Researcher: How does a nanobody grip a site where greasy helical side chains lie beside charged glutamates? The target is an HTH luxR-type domain-containing protein from an unclassified Mesorhizobium, possibly just one domain of it.

Target: MLFAQSTIFGANGCGAETMERPPIEEIPNLSTRERECILWTARGKSSWEMGKILNISENTVNFHMKNVMRKLGAGSRTVAAIKAVSFGILELEEVVTATELSSGDD

Starting nanobody: QVQLQESGGGLVEAGGSLRLSCLGSGLGSVFISVGWFRQAPGKEREFVASINLVTDRTNYADSVKGRFTISRDNAKNTVYLQMSSLKPEDTAVYYCAGITYPLRTVWGQGTQVTVSS

Backbone model:
């Protein structure tokens, strides 16, 4: 049985690194492209898919993701996406929307 | 495997109230955010309400503000949507959705809410 647990703002841990409280008043500012990349990462897209969606190269996507991971203190892009949701940088409705997920991905 | 299951849907007269429940279950994951979406016939699925289980912040679609309240009961692994002042326009299938650690998007099966005039 899985439980919704208190967050890293509470006293318990749940996936310690991913649920760590950010430094006080220090939720990082992401650039527009960084935010776009982490959003599509949270939606489950690869760097290649994100490149198609955003009309930029896969290498450019990887560059933005590297910066996002550094800013969020994440060891992986999956952890970065979880932290982005946990900190409120990404809202639930943005991540789970089923409509028009790739409107421009051609 | 992690699951969400909606309950509490049904037929209600305009002006009435209904409470939907979203029960989380499964092994190996925890929910970090949960919310409600709805889809009326012939329309796109739309956001209704969400709660961030890390920060306790709630968000509502403009069309439901002041009438719907999202809440949670940690002891029961349940998120609620209290719906009041219901209108025929609220008629839809209501879906619970969530984001977990490890990162996954989970959807429930939906529960029908029908508001008669």
């Amino acid at each position: 049985m899985l439980f919704a647990q208190s967050t890293i703002f509470g006293a318990n841990g749940c996936g310690a690194e991913t649920m760590e409280r950010p430094p006080i008043e220090e939720i990082p500012n992401l650039s527009t492209r960084e935010r776009e990349c982490i959003l599509w990462t949270a939606r489950g897209k690869s760097s290649w898919e994100m490149g198609k969606i955003l009309n930029i190269s896969e290498n450019t996507v990887n560059f933005h993701m590297k910066n996002v991971m550094r800013k969020l203190g994440a060891g992986s892009r999956t952890v970065a996406a979880i932290k982005a949701v946990s900190f409120g940088i990404l809202e639930l409705e943005e991540v789970v929307t089923a409509t028009e997920l790739s409107s421009g991905d051609d | 495997q992690v699951q969400l299951q909606e309950s509490g849907g049904g037929l209600v007269e305009a002006g009435g109230s209904l409470r939907l429940s979203c029960l989380g279950s499964g092994l190996g994951s925890v929910f970090i955010s949960v919310g409600w979406f709805r889809q009326a016939p012939g329309k796109e699925r739309e956001f209704v309400a969400s709660i961030n289980l890390v920060t306790d912040r709630t968000n509502y679609a403009d069309s439901v503000k002041g009438r719907f309240t999202i809440s949670r009961d940690n002891a029961k692994n349940t998120v609620y949507l209290q719906m009041s002042s219901l209108k025929p326009e609220d008629t839809a299938v209501y879906y619970c959705a969530g984001i977990t650690y490890p990162l996954r998007t989970v959807w429930g099966q939906g529960t029908q809410v029908t508001v008669s005039s």

Modeller: It has to cover target I82, V85, L92 and V96 while offering polar partners to E91 and E93. Numbering is sequential along each chain, with no antibody scheme. All structures and binding effects here are model predictions, with no assay behind them.

Researcher: The starting nanobody is our reference. In its CDRs, F31 has no steady contact, S50 touches target L92 and hydrogen-bonds to E93, and Y101 meets target G15 and I82. Would you expect F31->E, S50->A and Y101->H together to destabilise the complex?

Modeller: No, predicted stability stays about the same, so the reference stands. The binder repositions, E31 reaches target M1, F3 and A4, A50 keeps L92, and H101 keeps I82. The bonds from binder position 50 to E93 and from N59 to E91 disappear, perhaps offset by the new contacts.

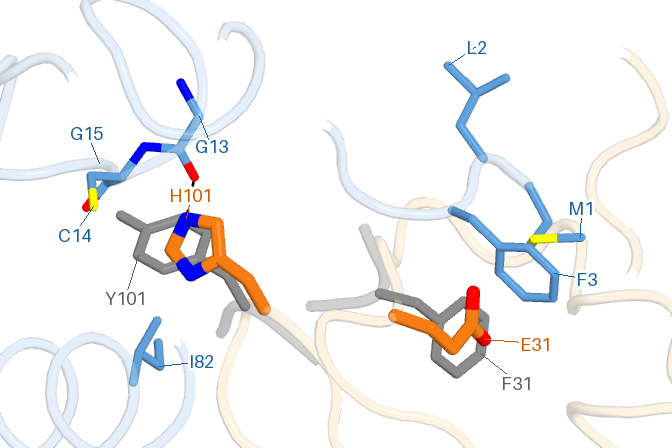
Y101->H and F31->E near target M1, F3 and I82, with old side chains gray, new ones orange and target residues blue. The close-ups each come from a single predicted structure, whose polar contacts are dashed; the text goes by what most predictions agree on, which may be fewer bonds.

Researcher: Binder G26 and G28 in CDR1 make no lasting contact, and T100 in CDR3 grazes target I82. What is the expected effect of G26->S, G28->K and T100->R?

Modeller: Little effect on binding is expected, and the reference stays. The pose moves and R100 forms a salt bridge with target D106, without evident net benefit. S26 and K28 remain off the interface.

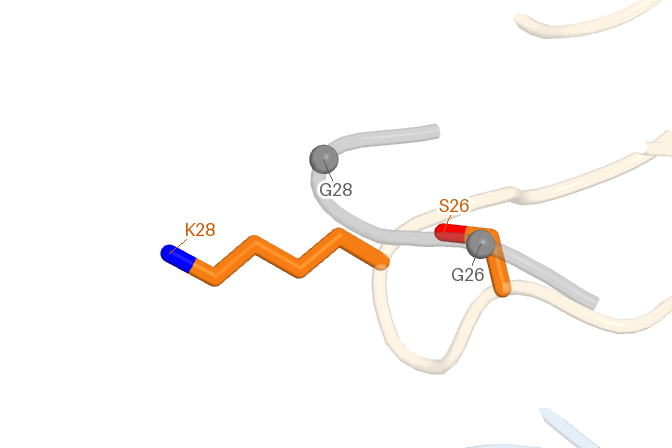
G28->K and G26->S, with the old binder laid onto the new pose and no target residue close enough to draw.

Researcher: In CDR2, T55 brushes target S86 and R57 forms a salt bridge with E91. In CDR3, T105 rests on target V96. Are T55->I, R57->K and T105->I likely to hurt the interaction?

Modeller: No, they are predicted to help, and this mutant becomes the reference. In an adjusted pose, I55 lies against target R21 and hydrogen-bonds to it through the backbone. K57 keeps the salt bridge, while I105 only skims V95 and V96. The R21 contact may contribute, but no substitution can be credited alone.

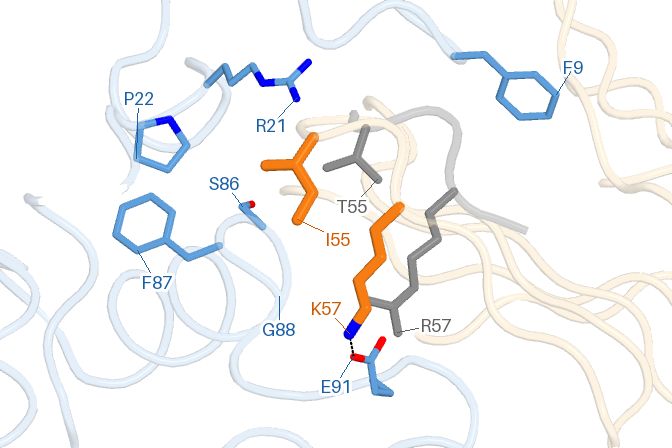
T55->I and R57->K near target R21, S86 and E91.

Researcher: Binder S33 in CDR1 touches target L92. Weaker or stronger with S33->V?

Modeller: Neither, by prediction, so S33 stays. Valine touches both V85 and L92, but binder S50 loses its bond to E93. The changes may cancel.

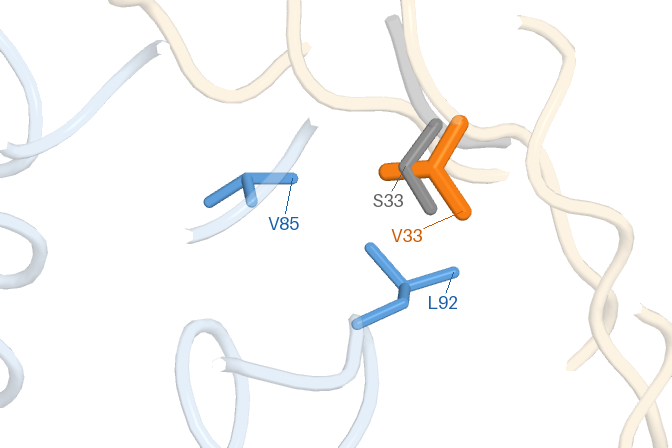
S33->V beside target V85 and L92.

Researcher: Binder S29 in CDR1 has no regular target partner. Would S29->M destabilise the complex?

Modeller: No, stability likely stays the same, as does the reference. Methionine finds no steady partner either.

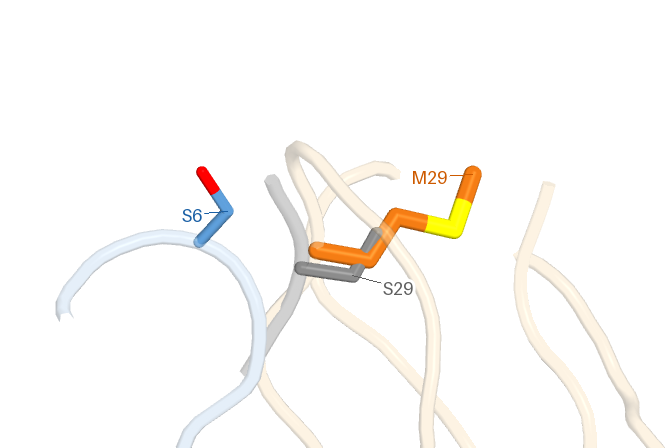
S29->M near target S6.

Researcher: Binder D56 in CDR2 forms a salt bridge with target R21. What should D56->Y do to binding?

Modeller: It is expected to have little effect, and is not kept. The binder shifts, tyrosine just reaches target Q5, and both the salt bridge and binder I55's bond to R21 go. Those links therefore seem dispensable.

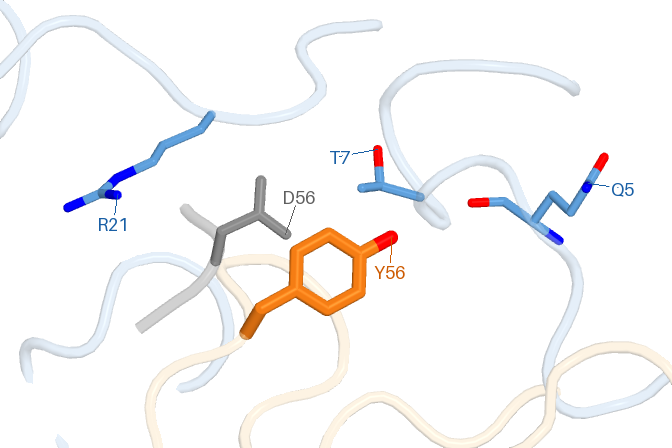
D56->Y near target Q5, T7 and R21.

Researcher: In CDR1, L27 has no stable contact and G35 grazes target L92. In CDR2, L53 touches target F9. Are L27->H, G35->L and L53->M likely to hurt?

Modeller: Yes, the predicted damage is large, so we drop them. H27 stays unengaged, L35 meets target L92, E93 and V96, and M53 moves to F3 and A4. The repositioned binder gains contacts near the target's N-terminus, but I32 loses I82, F37 loses L92, and S50 loses E93. Leucine may crowd the space glycine left, though its effect is not isolated.

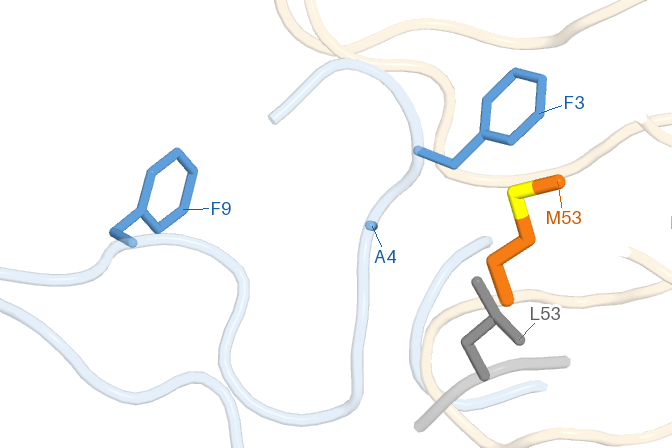
L53->M near target F3, A4 and F9.

Researcher: Binder N52 in CDR2 hydrogen-bonds to the backbone of target V85 and S86. Weaker or stronger with N52->Y?

Modeller: Much weaker, by prediction, so N52 stays. Tyrosine instead touches G88 and bonds to E91 and the L92 backbone. The binder moves, breaking the links from its S50 to E93, I55 to R21 and K57 to E91. Asparagine's compact amide probably fits this helix end in a way the long ring cannot.

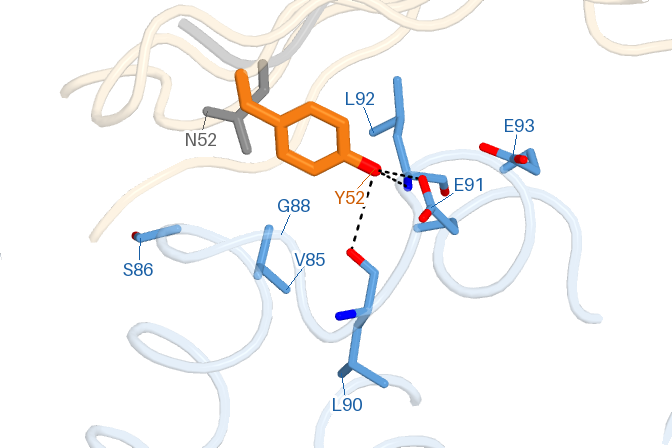
N52->Y among target V85, S86, G88, E91 and L92.

Researcher: Also in CDR2, S50 contacts target L92 and E93, N52 holds that backbone, and V54 touches M19 and S86. Would S50->G, N52->T and V54->I destabilise the complex?

Modeller: Yes, it is likely destabilised, and the reference stands. G50 loses steady contact, T52 touches S86 without the backbone bonds, and I54 meets A11 and S86. Elsewhere, binder I55 gains F87 and W107 gains L101, while N59 loses its E91 bond and L103 loses T78. Losing N52 is a plausible cause, given the tyrosine result, but the other substitutions may contribute.

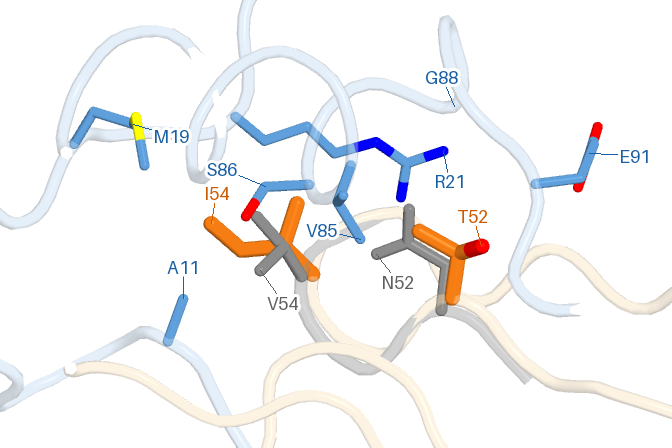
V54->I and N52->T near target A11, M19, V85 and S86.

Researcher: Binder V30 in CDR1 touches target T7 and M19. What is the expected effect of V30->I?

Modeller: Essentially none is expected, so V30 stays. Isoleucine meets target A4 instead, and binder W107 picks up L101. This looks like an even exchange of peripheral contacts.

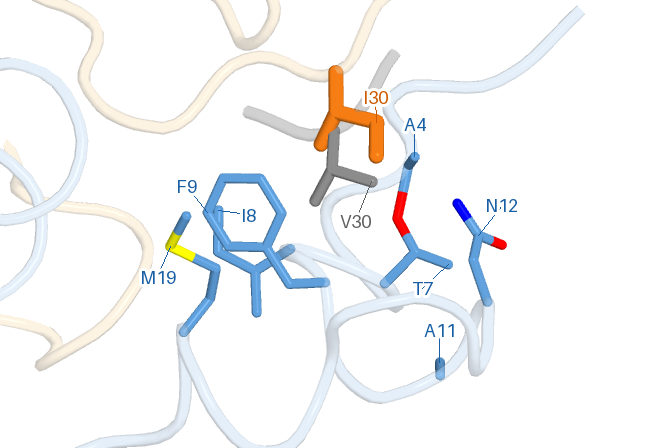
V30->I near target A4, T7 and M19.

Researcher: N59 in CDR2 hydrogen-bonds to target E91 and E93. In CDR3, A97 skims target L92 and Y101 leans on I82. Are N59->R, A97->F and Y101->I likely to hurt?

Modeller: Yes, they likely hurt the interaction, and none is kept. R59 forms salt bridges with both glutamates, F97 meets L92 and V96, and I101 retains I82. These contacts look favorable and do not explain the decline. Binder F37 does lose L92, so crowding by F97 is one possibility.

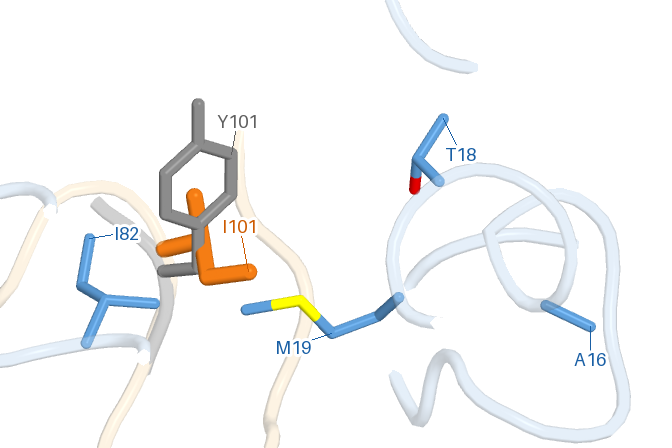
Y101->I near target M19 and I82.

Researcher: In CDR1, I32 covers target M19, I82 and V85, and V34 touches F9. V54 in CDR2 meets target M19 and S86. Weaker or stronger with I32->H, V34->F and V54->W?

Modeller: Far weaker in the prediction, so the reference holds. H32 touches F9 and I82 and bonds to S86, but gives up V85. F34 only brushes L92, while W54 reaches A4, R21 and S86. The pose changes, and binder I55 loses its R21 bond and L103 loses T78. Added bulk, or a polar ring on a greasy patch, could be responsible.

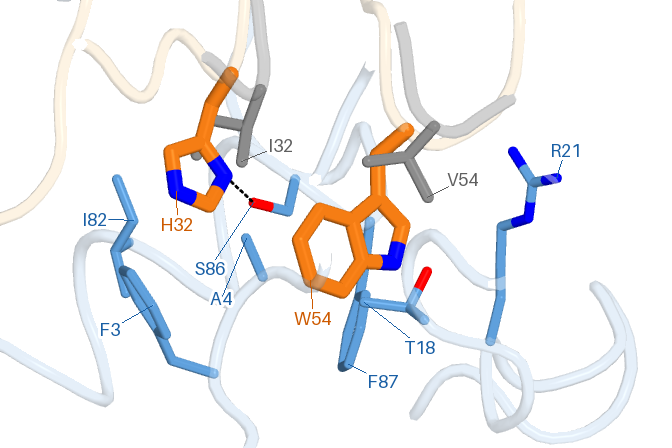
V54->W and I32->H near target A4, R21, I82 and S86.

Researcher: Binder P102 in CDR3 lightly touches target I82. Would P102->G destabilise the complex?

Modeller: No, the complex is likely stabilised, and this mutant is the new reference. Glycine makes no steady contact itself, but the binder resettles, with I32 gaining target S86 and L103 gaining A81. Removing proline's backbone constraint probably lets the loop seat better.

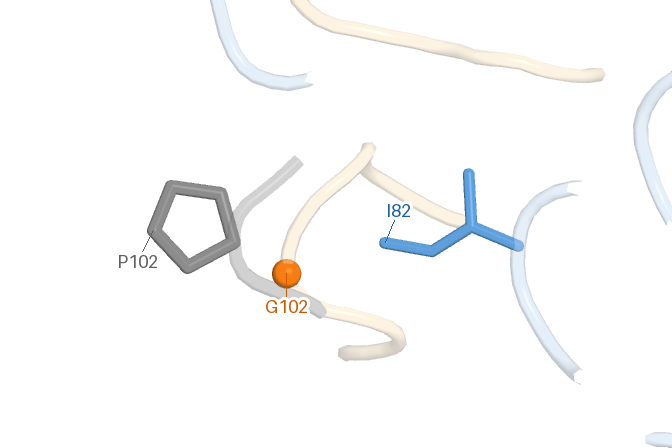
P102->G beside target I82.

Researcher: Binder L103 in CDR3 now lies against target T78, A81 and I82. What would you expect from L103->I?

Modeller: About the same predicted binding, so L103 stays. Isoleucine keeps A81 and I82 and trades T78 for A42. Either aliphatic shape seems to suit this patch.

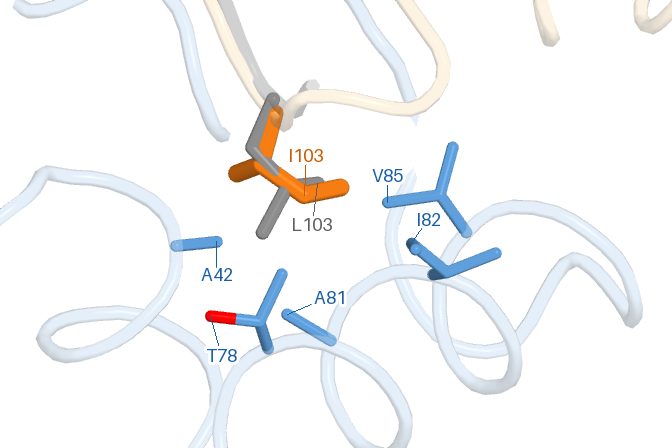
L103->I among target A42, T78, A81 and I82.

Researcher: Binder I99 in CDR3 sits against target V85, L92 and V95. Is I99->D likely to hurt?

Modeller: Yes, it is predicted to hurt severely, and is discarded. The mutant cannot be placed reliably on the target, so its contacts are unknown. Burying a carboxylate among those hydrocarbon side chains would probably cost hydration with no compensating partner.

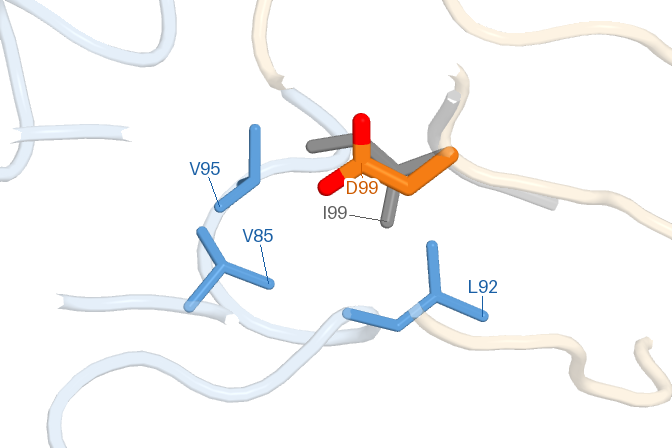
I99->D near target V85, L92 and V95, with the mutant laid onto the earlier design's pose.

Researcher: Take the same I99, against target V85, L92 and V95. Weaker or stronger with I99->L?

Modeller: Neither, by prediction, so I99 stays. Leucine keeps V85 and V95, while binder S50 picks up L92. Together with the aspartate result, this suggests hydrophobic character matters more here than exact branching.

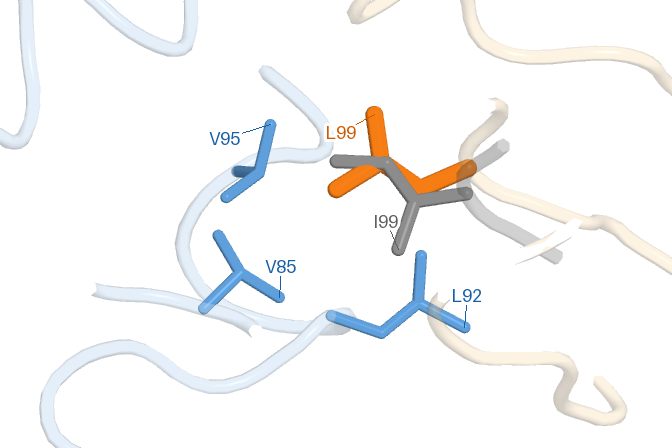
I99->L near target V85, L92 and V95.

Researcher: Which design comes out best?

Modeller: The one carrying T55->I, R57->K, T105->I and P102->G. It is predicted to bind far better than the start, with a confidently modelled interface.

Final nanobody: QVQLQESGGGLVEAGGSLRLSCLGSGLGSVFISVGWFRQAPGKEREFVASINLVIDKTNYADSVKGRFTISRDNAKNTVYLQMSSLKPEDTAVYYCAGITYGLRIVWGQGTQVTVSS

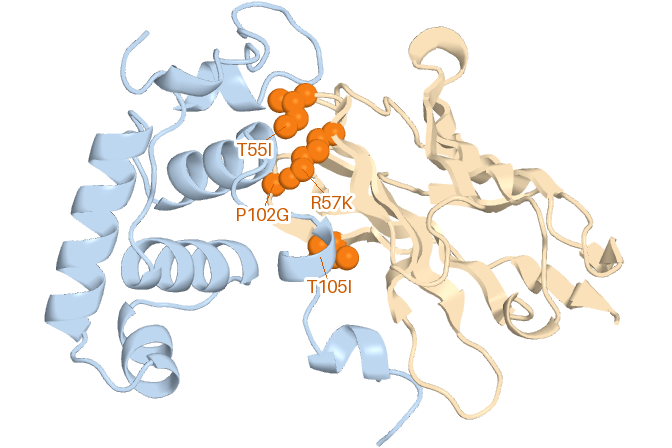
The whole final complex, with the target pale blue, the binder pale orange and side chains that differ from the start as orange spheres.

Researcher: What does this target want from a binder?

Modeller: The predictions favor a hydrophobic center: isoleucine or leucine at binder position 99 against target V85 and V95, and at 103 against A81 and I82, with glycine at 102. Binder I32 and Y101 also cover I82, while framework F37 and W107 join I105 on V96.

Beside that center, they favor binder N52 bonding to the V85 and S86 backbone. K57, N59 and S50 supply polar partners for target E91 and E93, although the S50 bond appears expendable, and I55 lies against R21.

They disfavor an acidic residue at binder 99 and a large ring at 52. Bulk at 34, 35, 54 or 97 and histidine at 32 warrant caution, though those appear only in combinations. Extra contacts alone, even salt bridges, do not reliably improve predicted binding.